The target is an acyl carrier protein from the Bacillus cereus group.

Target sequence: MKSISNINDTIQKFVVEIEPRNQLPLELNSNFIDDLWFDSLSFIALIVSIETEYDIEINPENLVLDEIKTIEDLSILIFNTLKEKE

Starting nanobody, numbered sequentially: QVQLQESGGGLVQAGGSLRLSCAASGRGFSLIVTGWFRQAPGTEREFVAAITWRRGTTYYADSVKGRFTISIDKAKNTVYLQMNSLKPEDTAVYYCAATVTLSDGSPAHYWGQGTQVTVSS

Computed backbone of the complex, before any changes:
Amino acid sequence: MKSISNINDTIQKFVVEIEPRNQLPLELNSNFIDDLWFDSLSFIALIVSIETEYDIEINPENLVLDEIKTIEDLSILIFNTLKEKE
Amino acid sequence: QVQLQESGGGLVQAGGSLRLSCAASGRGFSLIVTGWFRQAPGTEREFVAAITWRRGTTYYADSVKGRFTISIDKAKNTVYLQMNSLKPEDTAVYYCAATVTLSDGSPAHYWGQGTQVTVSS
């Protein structure tokens, strides 16, 4: 049911909430650390917000193995996680 | 206001152990994630470990995995870092950091002042 476009929008909303220096719209290739003023803690806070929003659990190992660096990387991971849940 | 107070730092021989504590105090906040960073002279601040308050999910830097354990005491709003098998390379100022939700619903980020850990060979 959730499209990747809807997931992108949700991620961007949380990014701005967590780090208000960012303003919509954000580029999908924006790197959390390099472009969006995130550190490891703010990134984990984003993961928590996403898990709550979609009622899912994201395995920390998948964040490392898939090299999740950008909004697009995370959107794809979330989309695939939701598809497995169908 | 939220204040984070670290304690438990000190001097220890290589192979030894230390337990750091970080207590969060203040009003009108809920903890989302709390973690530890460290910085040695001449280096950038480095992530060490973090734990989420809702589910207790833990995250560790590769350099400390298997040696350090992060845990929480929800009743005391306190996070602990148990550091075992310490190496001279672990020498640094250790900082507690937290992301919280304030009473108006907005997130905020807070840092402690740091506690020195020195591991002698």
């Amino acid at each position: 049911m959730k499209s990747i476009s809807n997931i992108n929008d949700t991620i961007q909303k949380f990014v701005v909430e967590i780090e208000p220096r960012n303003q919509l719209p954000l580029e999908l290739n924006s790197n959390f650390i390099d472009d969006l003023w995130f550190d490891s803690l703010s990134f984990i806070a984003l993961i928590v917000s996403i898990e709550t929003e979609y009622d899912i659990e994201i395995n920390p190992e998948n964040l490392v193995l898939d090299e999740i660096k950008t909004i697009e990387d995370l959107s794809i991971l979330i989309f695939n996680t939701l598809k497995e849940k169908e | 206001q939220v204040q984070l107070q670290e304690s438990g730092g000190g001097l220890v021989q290589a192979g030894g152990s230390l337990r750091l504590s970080c207590a969060a105090s203040g009003r009108g906040f809920s903890l989302i994630v709390t973690g530890w960073f460290r910085q040695a002279p001449g280096t950038e601040r480095e992530f060490v470990a973090a734990i989420t308050w809702r589910r207790g999910t833990t995250y560790y830097a590769d350099s400390v995995k298997g040696r350090f354990t992060i845990s929480i005491d929800k009743a005391k709003n306190t996070v602990y870092l148990q550091m075992n098998s310490l190496k001279p390379e672990d020498t640094a100022v250790y900082y507690c950091a937290a992301t919280v939700t304030l009473s108006d619903g907005s997130p905020a980020h807070y840092w402690g002042q740091g506690t020195q850990v020195t591991v002698s060979s």

All structures and binding effects here are computed rather than measured, and may be mistaken.

## Step 1

Problem: We can only afford variants that improve binding. Does R55Y with Y59L and H109Y qualify?

Solution: It doesn't; predicted binding falls sharply. In the starting design, binder Arg55 forms salt bridges with target Glu51 and Glu57, while binder Tyr59 rests against target Ile44 and Pro60. Losing that charge and that ring may both hurt, but the variant cannot be placed reliably.

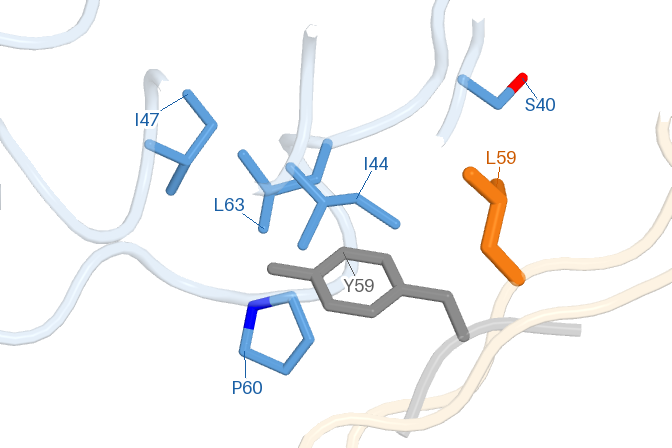
Y59L near target Ile44 and Pro60, with the old side chain gray, the new one orange and target residues blue. The close-ups each come from a single predicted structure, whose polar contacts are dashed; the text counts only contacts that most of the models share.

## Step 2

Problem: Suppose we swap in T52F, R54G and T58Q. Is that an upgrade?

Solution: No, a large predicted downgrade, with no dependable binding position. Binder Arg54 and Thr58 only graze the target, whereas binder Thr52 sits against target Val48. Phenylalanine may be too bulky there, and glycine may loosen the CDR2 loop.

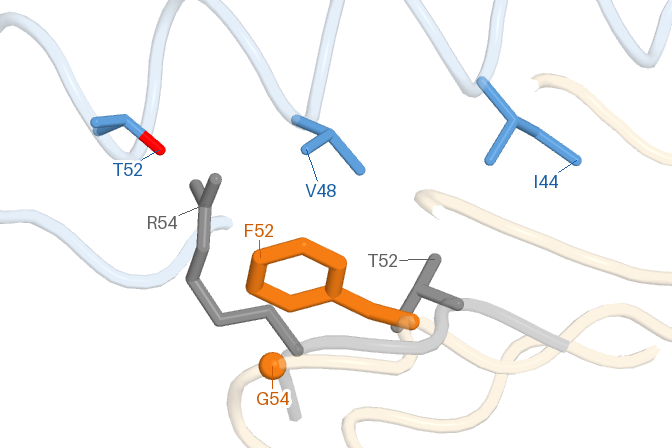
T52F and R54G beside target Ile44, Val48 and Thr52.

## Step 3

Problem: Does the variant with I32K, V33I and T52A lose affinity?

Solution: Yes, much predicted affinity is lost. Binder Ile32 and Thr52 meet target Val48, and binder Val33 covers target Leu41, Ile44 and Ala45. A charged lysine plausibly suits this greasy helix poorly, though the new contacts are uncertain and no replacement is isolated.

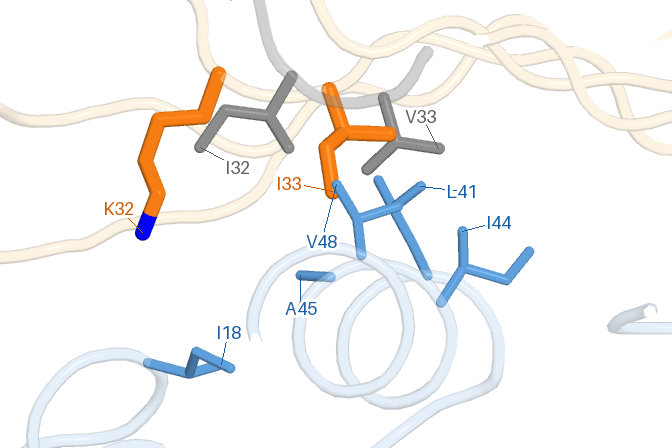
V33I and I32K facing target Leu41, Ile44, Ala45 and Val48.

## Step 4

Problem: Does binding survive R54K intact?

Solution: Yes, predicted binding is about the same. Lysine keeps the positive charge and, like arginine, only brushes target Thr52. With no gain, it is not adopted.

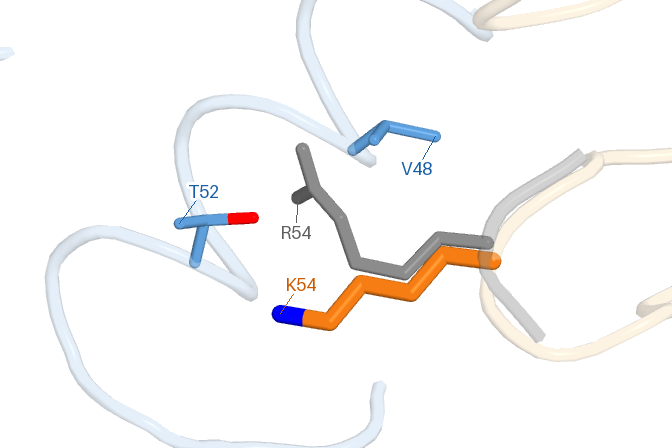
R54K near target Val48 and Thr52.

## Step 5

Problem: Does I32V weaken or strengthen the binder's grip?

Solution: Neither; the modelled grip is essentially unchanged. Valine is one carbon smaller but still reaches target Val48, so that carbon seems dispensable. The starting design remains the running best.

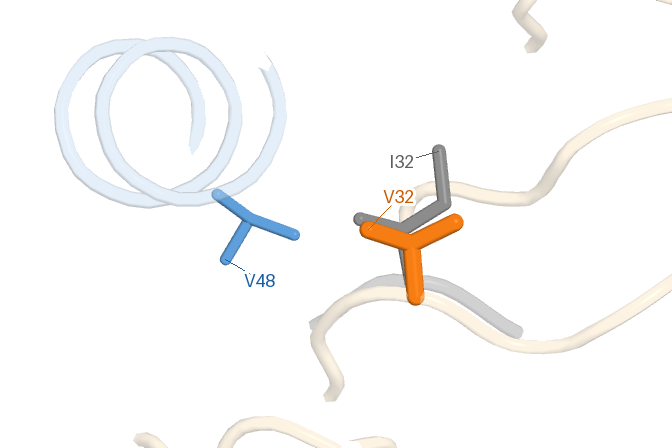
I32V beside target Val48.

## Step 6

Problem: Only improvements earn a place. Does R54D with R55P and Y59R earn one?

Solution: It doesn't; computed binding drops steeply, and no trustworthy arrangement emerges. The binder loses the arginine that pairs with target Glu51 and Glu57 and gains an acid next door, which may repel them. Binder Arg59 also brings charge to a formerly hydrophobic contact.

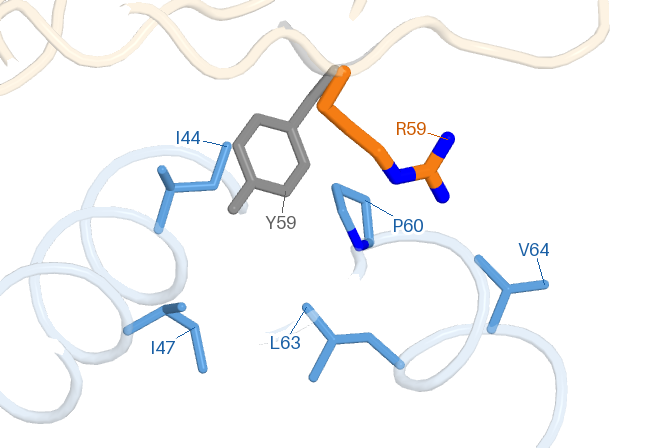
Y59R laid onto the earlier design's pose, near target Ile44 and Pro60.

## Step 7

Problem: Imagine introducing A50L, R54L and T99D. Would that be an upgrade?

Solution: No, a major downgrade is predicted, with the placement unresolved. Binder Thr99 lies against target Ala45, where aspartate's charge could be costly to bury. Leucine may also crowd the spot where binder Ala50 skims target Leu41 and Ile44.

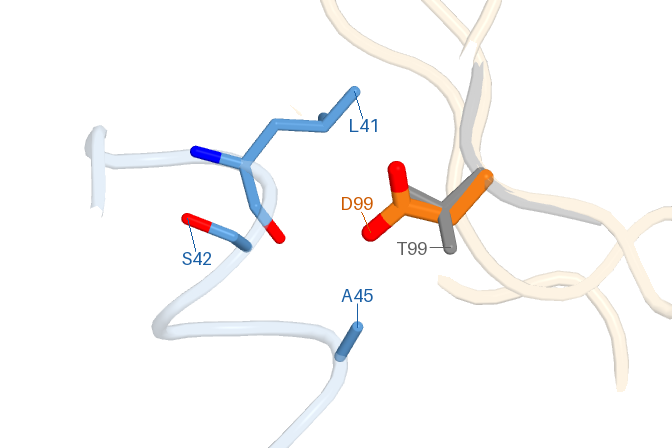
T99D laid onto the earlier design's pose, near target Leu41, Ser42 and Ala45.

## Step 8

Problem: Do R55Y, T58W and A98V cost affinity?

Solution: Yes, the expected loss is large. Tyrosine cannot reproduce binder Arg55's salt bridges, and the other replacements add bulk at marginal contacts with target Pro60 and Leu41. Without a credible model of the complex, these remain suspicions.

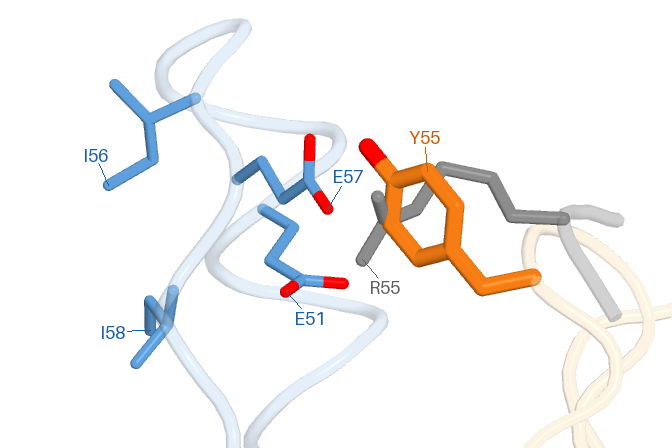
R55Y near target Glu51 and Glu57.

## Step 9

Problem: Does binding come through G35F and P107R intact?

Solution: No, it weakens greatly in the prediction, leaving no clear docking position. Binder Gly35 lies close to target Leu41, perhaps without room for a ring. Replacing binder Pro107, which leans on target Glu17, may also reshape CDR3.

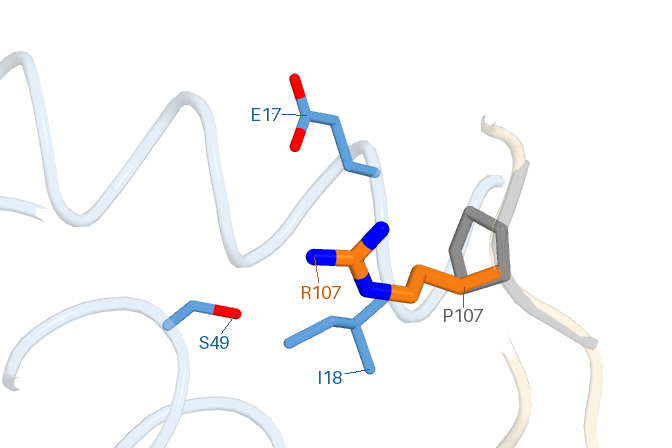
P107R laid onto the earlier design's pose, near target Glu17, Ile18 and Ser49.

## Step 10

Problem: Do T34W, T52M and A97L tighten or loosen the grip?

Solution: They loosen the predicted grip severely. Binder Thr34 and Ala97 scarcely reach target Leu41, so larger residues may chiefly disturb the nanobody's own packing. Methionine could also fit target Val48 less well, but the variant's contacts cannot be trusted.

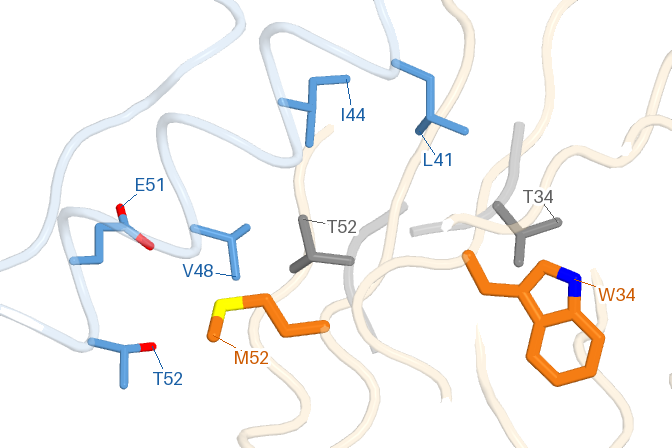
T52M and T34W with target Leu41, Ile44 and Val48.

## Step 11

Problem: Our budget covers only better binders. Does T99V qualify?

Solution: It qualifies; predicted binding goes up. Valine trades threonine's hydroxyl for a methyl, keeping target Ala45 and adding Leu41, probably a better match to this nonpolar patch. Elsewhere, binder Ile32 reaches target Ala45, binder Pro107 meets target Ile18, and binder His109 hydrogen-bonds to target Asp39. T99V enters the running best.

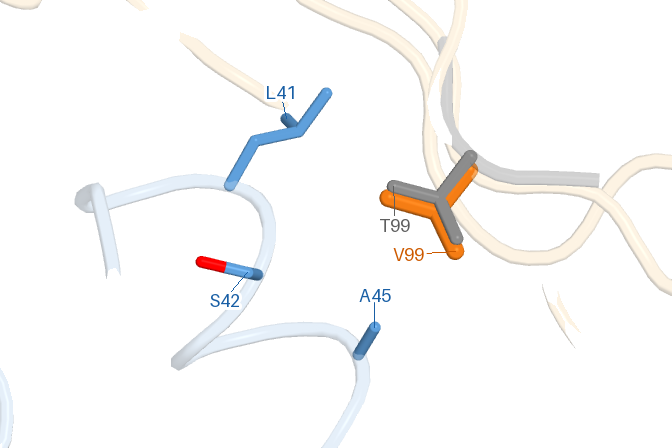
T99V beside target Leu41, Ser42 and Ala45.

## Step 12

Problem: Suppose we now add G35P and R54D. Is that an upgrade?

Solution: No, a steep computed downgrade. Binder Pro35 presses on target Leu41 and Ile44, while binder Asp54 makes no lasting contact. The nanobody shifts and gains some contacts, but its Val33 leaves target Leu41 and Ile44 for Val48, and its Ile32 loses target Ala45. Proline may be displacing better packing.

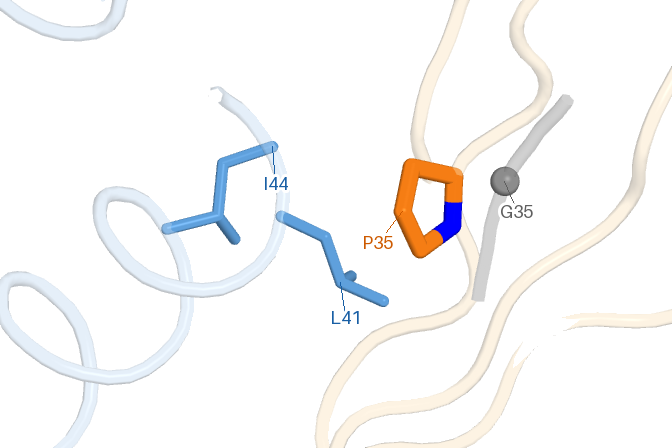
G35P beside target Leu41 and Ile44.

## Step 13

Problem: Does pairing I32V with G35P lose affinity?

Solution: Yes, predicted affinity falls a long way. Binder Pro35 again meets target Leu41 and Ile44, and the nanobody moves. Its Val32 holds only target Val48, its Val33 loses target Leu41 and Ala45, and its Phe47 leaves target Ser40, despite gains elsewhere. Since I32V alone is neutral in step 5, proline is the likelier cause.

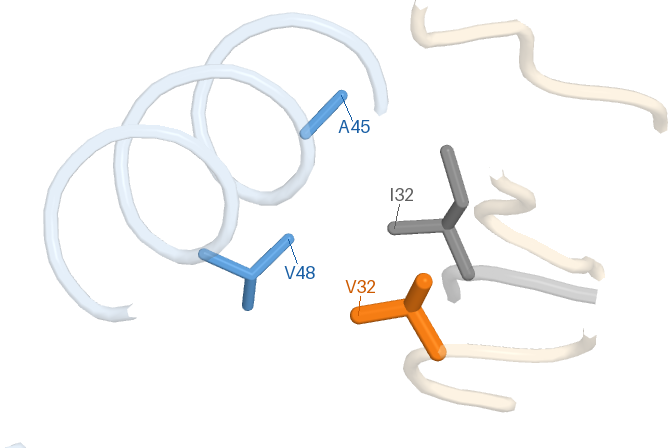
I32V near target Ala45 and Val48.

## Step 14

Problem: Does binding survive R54Y and R55W intact?

Solution: No, modelled binding weakens dramatically. Binder Trp55 still touches target Glu51 and Glu57 but forms no salt bridges, suggesting that charge matters more than coverage here. Binder Tyr54 finds no steady partner, and binder His109 loses its hydrogen bond to target Asp39.

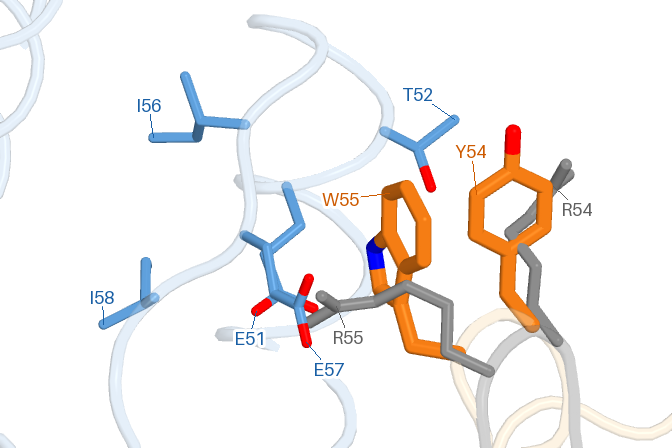
R55W and R54Y near target Glu51, Thr52 and Glu57.

## Step 15

Problem: Can you tell whether L31P, I32V and R54K weaken or strengthen the grip?

Solution: They strengthen the predicted grip, and all join the running best. The contacts explain little: binder Pro31, like leucine, has no stable target contact, binder Val32 gives up target Ala45, and binder Lys54 still grazes target Thr52. Binder His109 does gain packing against target Asp39. Proline might stiffen CDR1 usefully, but it is not tested alone.

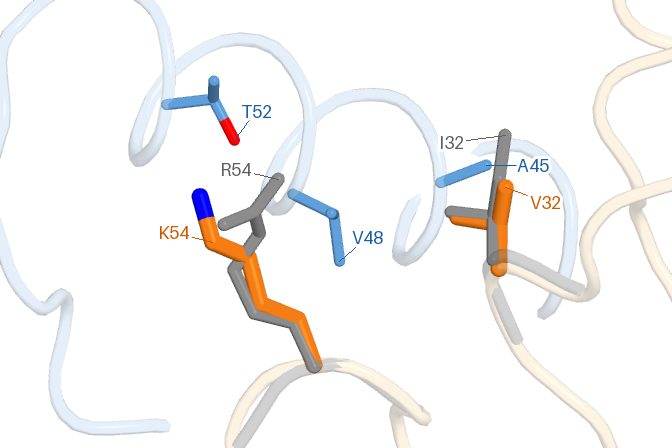
I32V and R54K with target Ala45, Val48 and Thr52.

## Step 16

Problem: If we keep only gains in binding, does P107Y with H109Y qualify?

Solution: It does; computed binding rises, and both replacements are kept. Binder Tyr107 retains target Glu17 and Ile18 and adds a hydrogen bond to target Ser49, which proline's side chain cannot make. Binder Tyr109 preserves histidine's hydrogen bond to target Asp39 and its packing against target Asp39 and Leu41. Binder Val32 also reaches target Ala45. Either tyrosine, or both, may supply the gain.

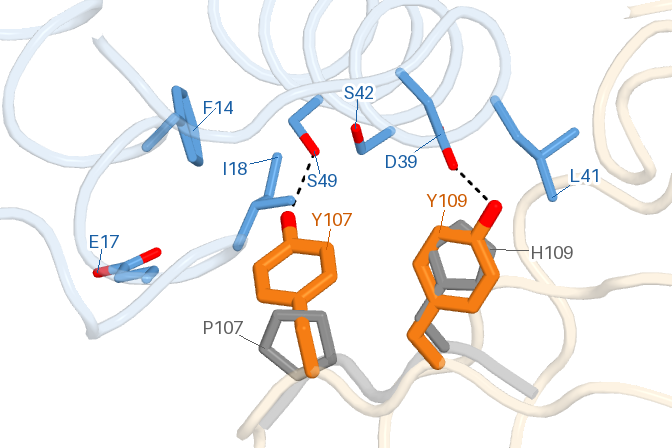
H109Y and P107Y among target Glu17, Ile18, Asp39, Leu41 and Ser49.

## What the target wants

The best design carries L31P, I32V, R54K, T99V, P107Y and H109Y. It is predicted to bind far better than the start, through a confidently modelled interface.

Final sequence: QVQLQESGGGLVQAGGSLRLSCAASGRGFSPVVTGWFRQAPGTEREFVAAITWKRGTTYYADSVKGRFTISIDKAKNTVYLQMNSLKPEDTAVYYCAAVVTLSDGSYAYYWGQGTQVTVSS

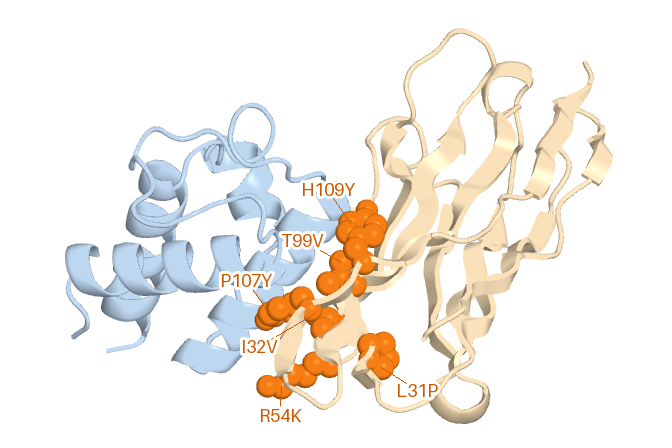
The final complex, with the target pale blue, the binder pale orange and the changed side chains as orange spheres.

The predictions favor compact hydrophobic side chains against the target helix bearing Leu41, Ile44, Ala45 and Val48. Binder Val32, Val33 and Val99 supply them, supported by binder Phe37, Phe47, Thr52, Thr57 and Tyr59, which extend coverage to target Ser40 and Pro60.

Around this patch, they favor positively charged binder Arg55 opposite target Glu51 and Glu57, and side chains at binder positions 107 and 109 that both pack and hydrogen-bond, as tyrosine does. Lysine is acceptable at binder position 54, where it hydrogen-bonds to target Thr52 in the final model.

They disfavor proline at binder position 35 and the loss of binder Arg55. More tentatively, since these come only from combinations with uncertain structures, they disfavor charge against the hydrophobic helix and extra bulk at binder positions 34, 35, 50, 52 and 97.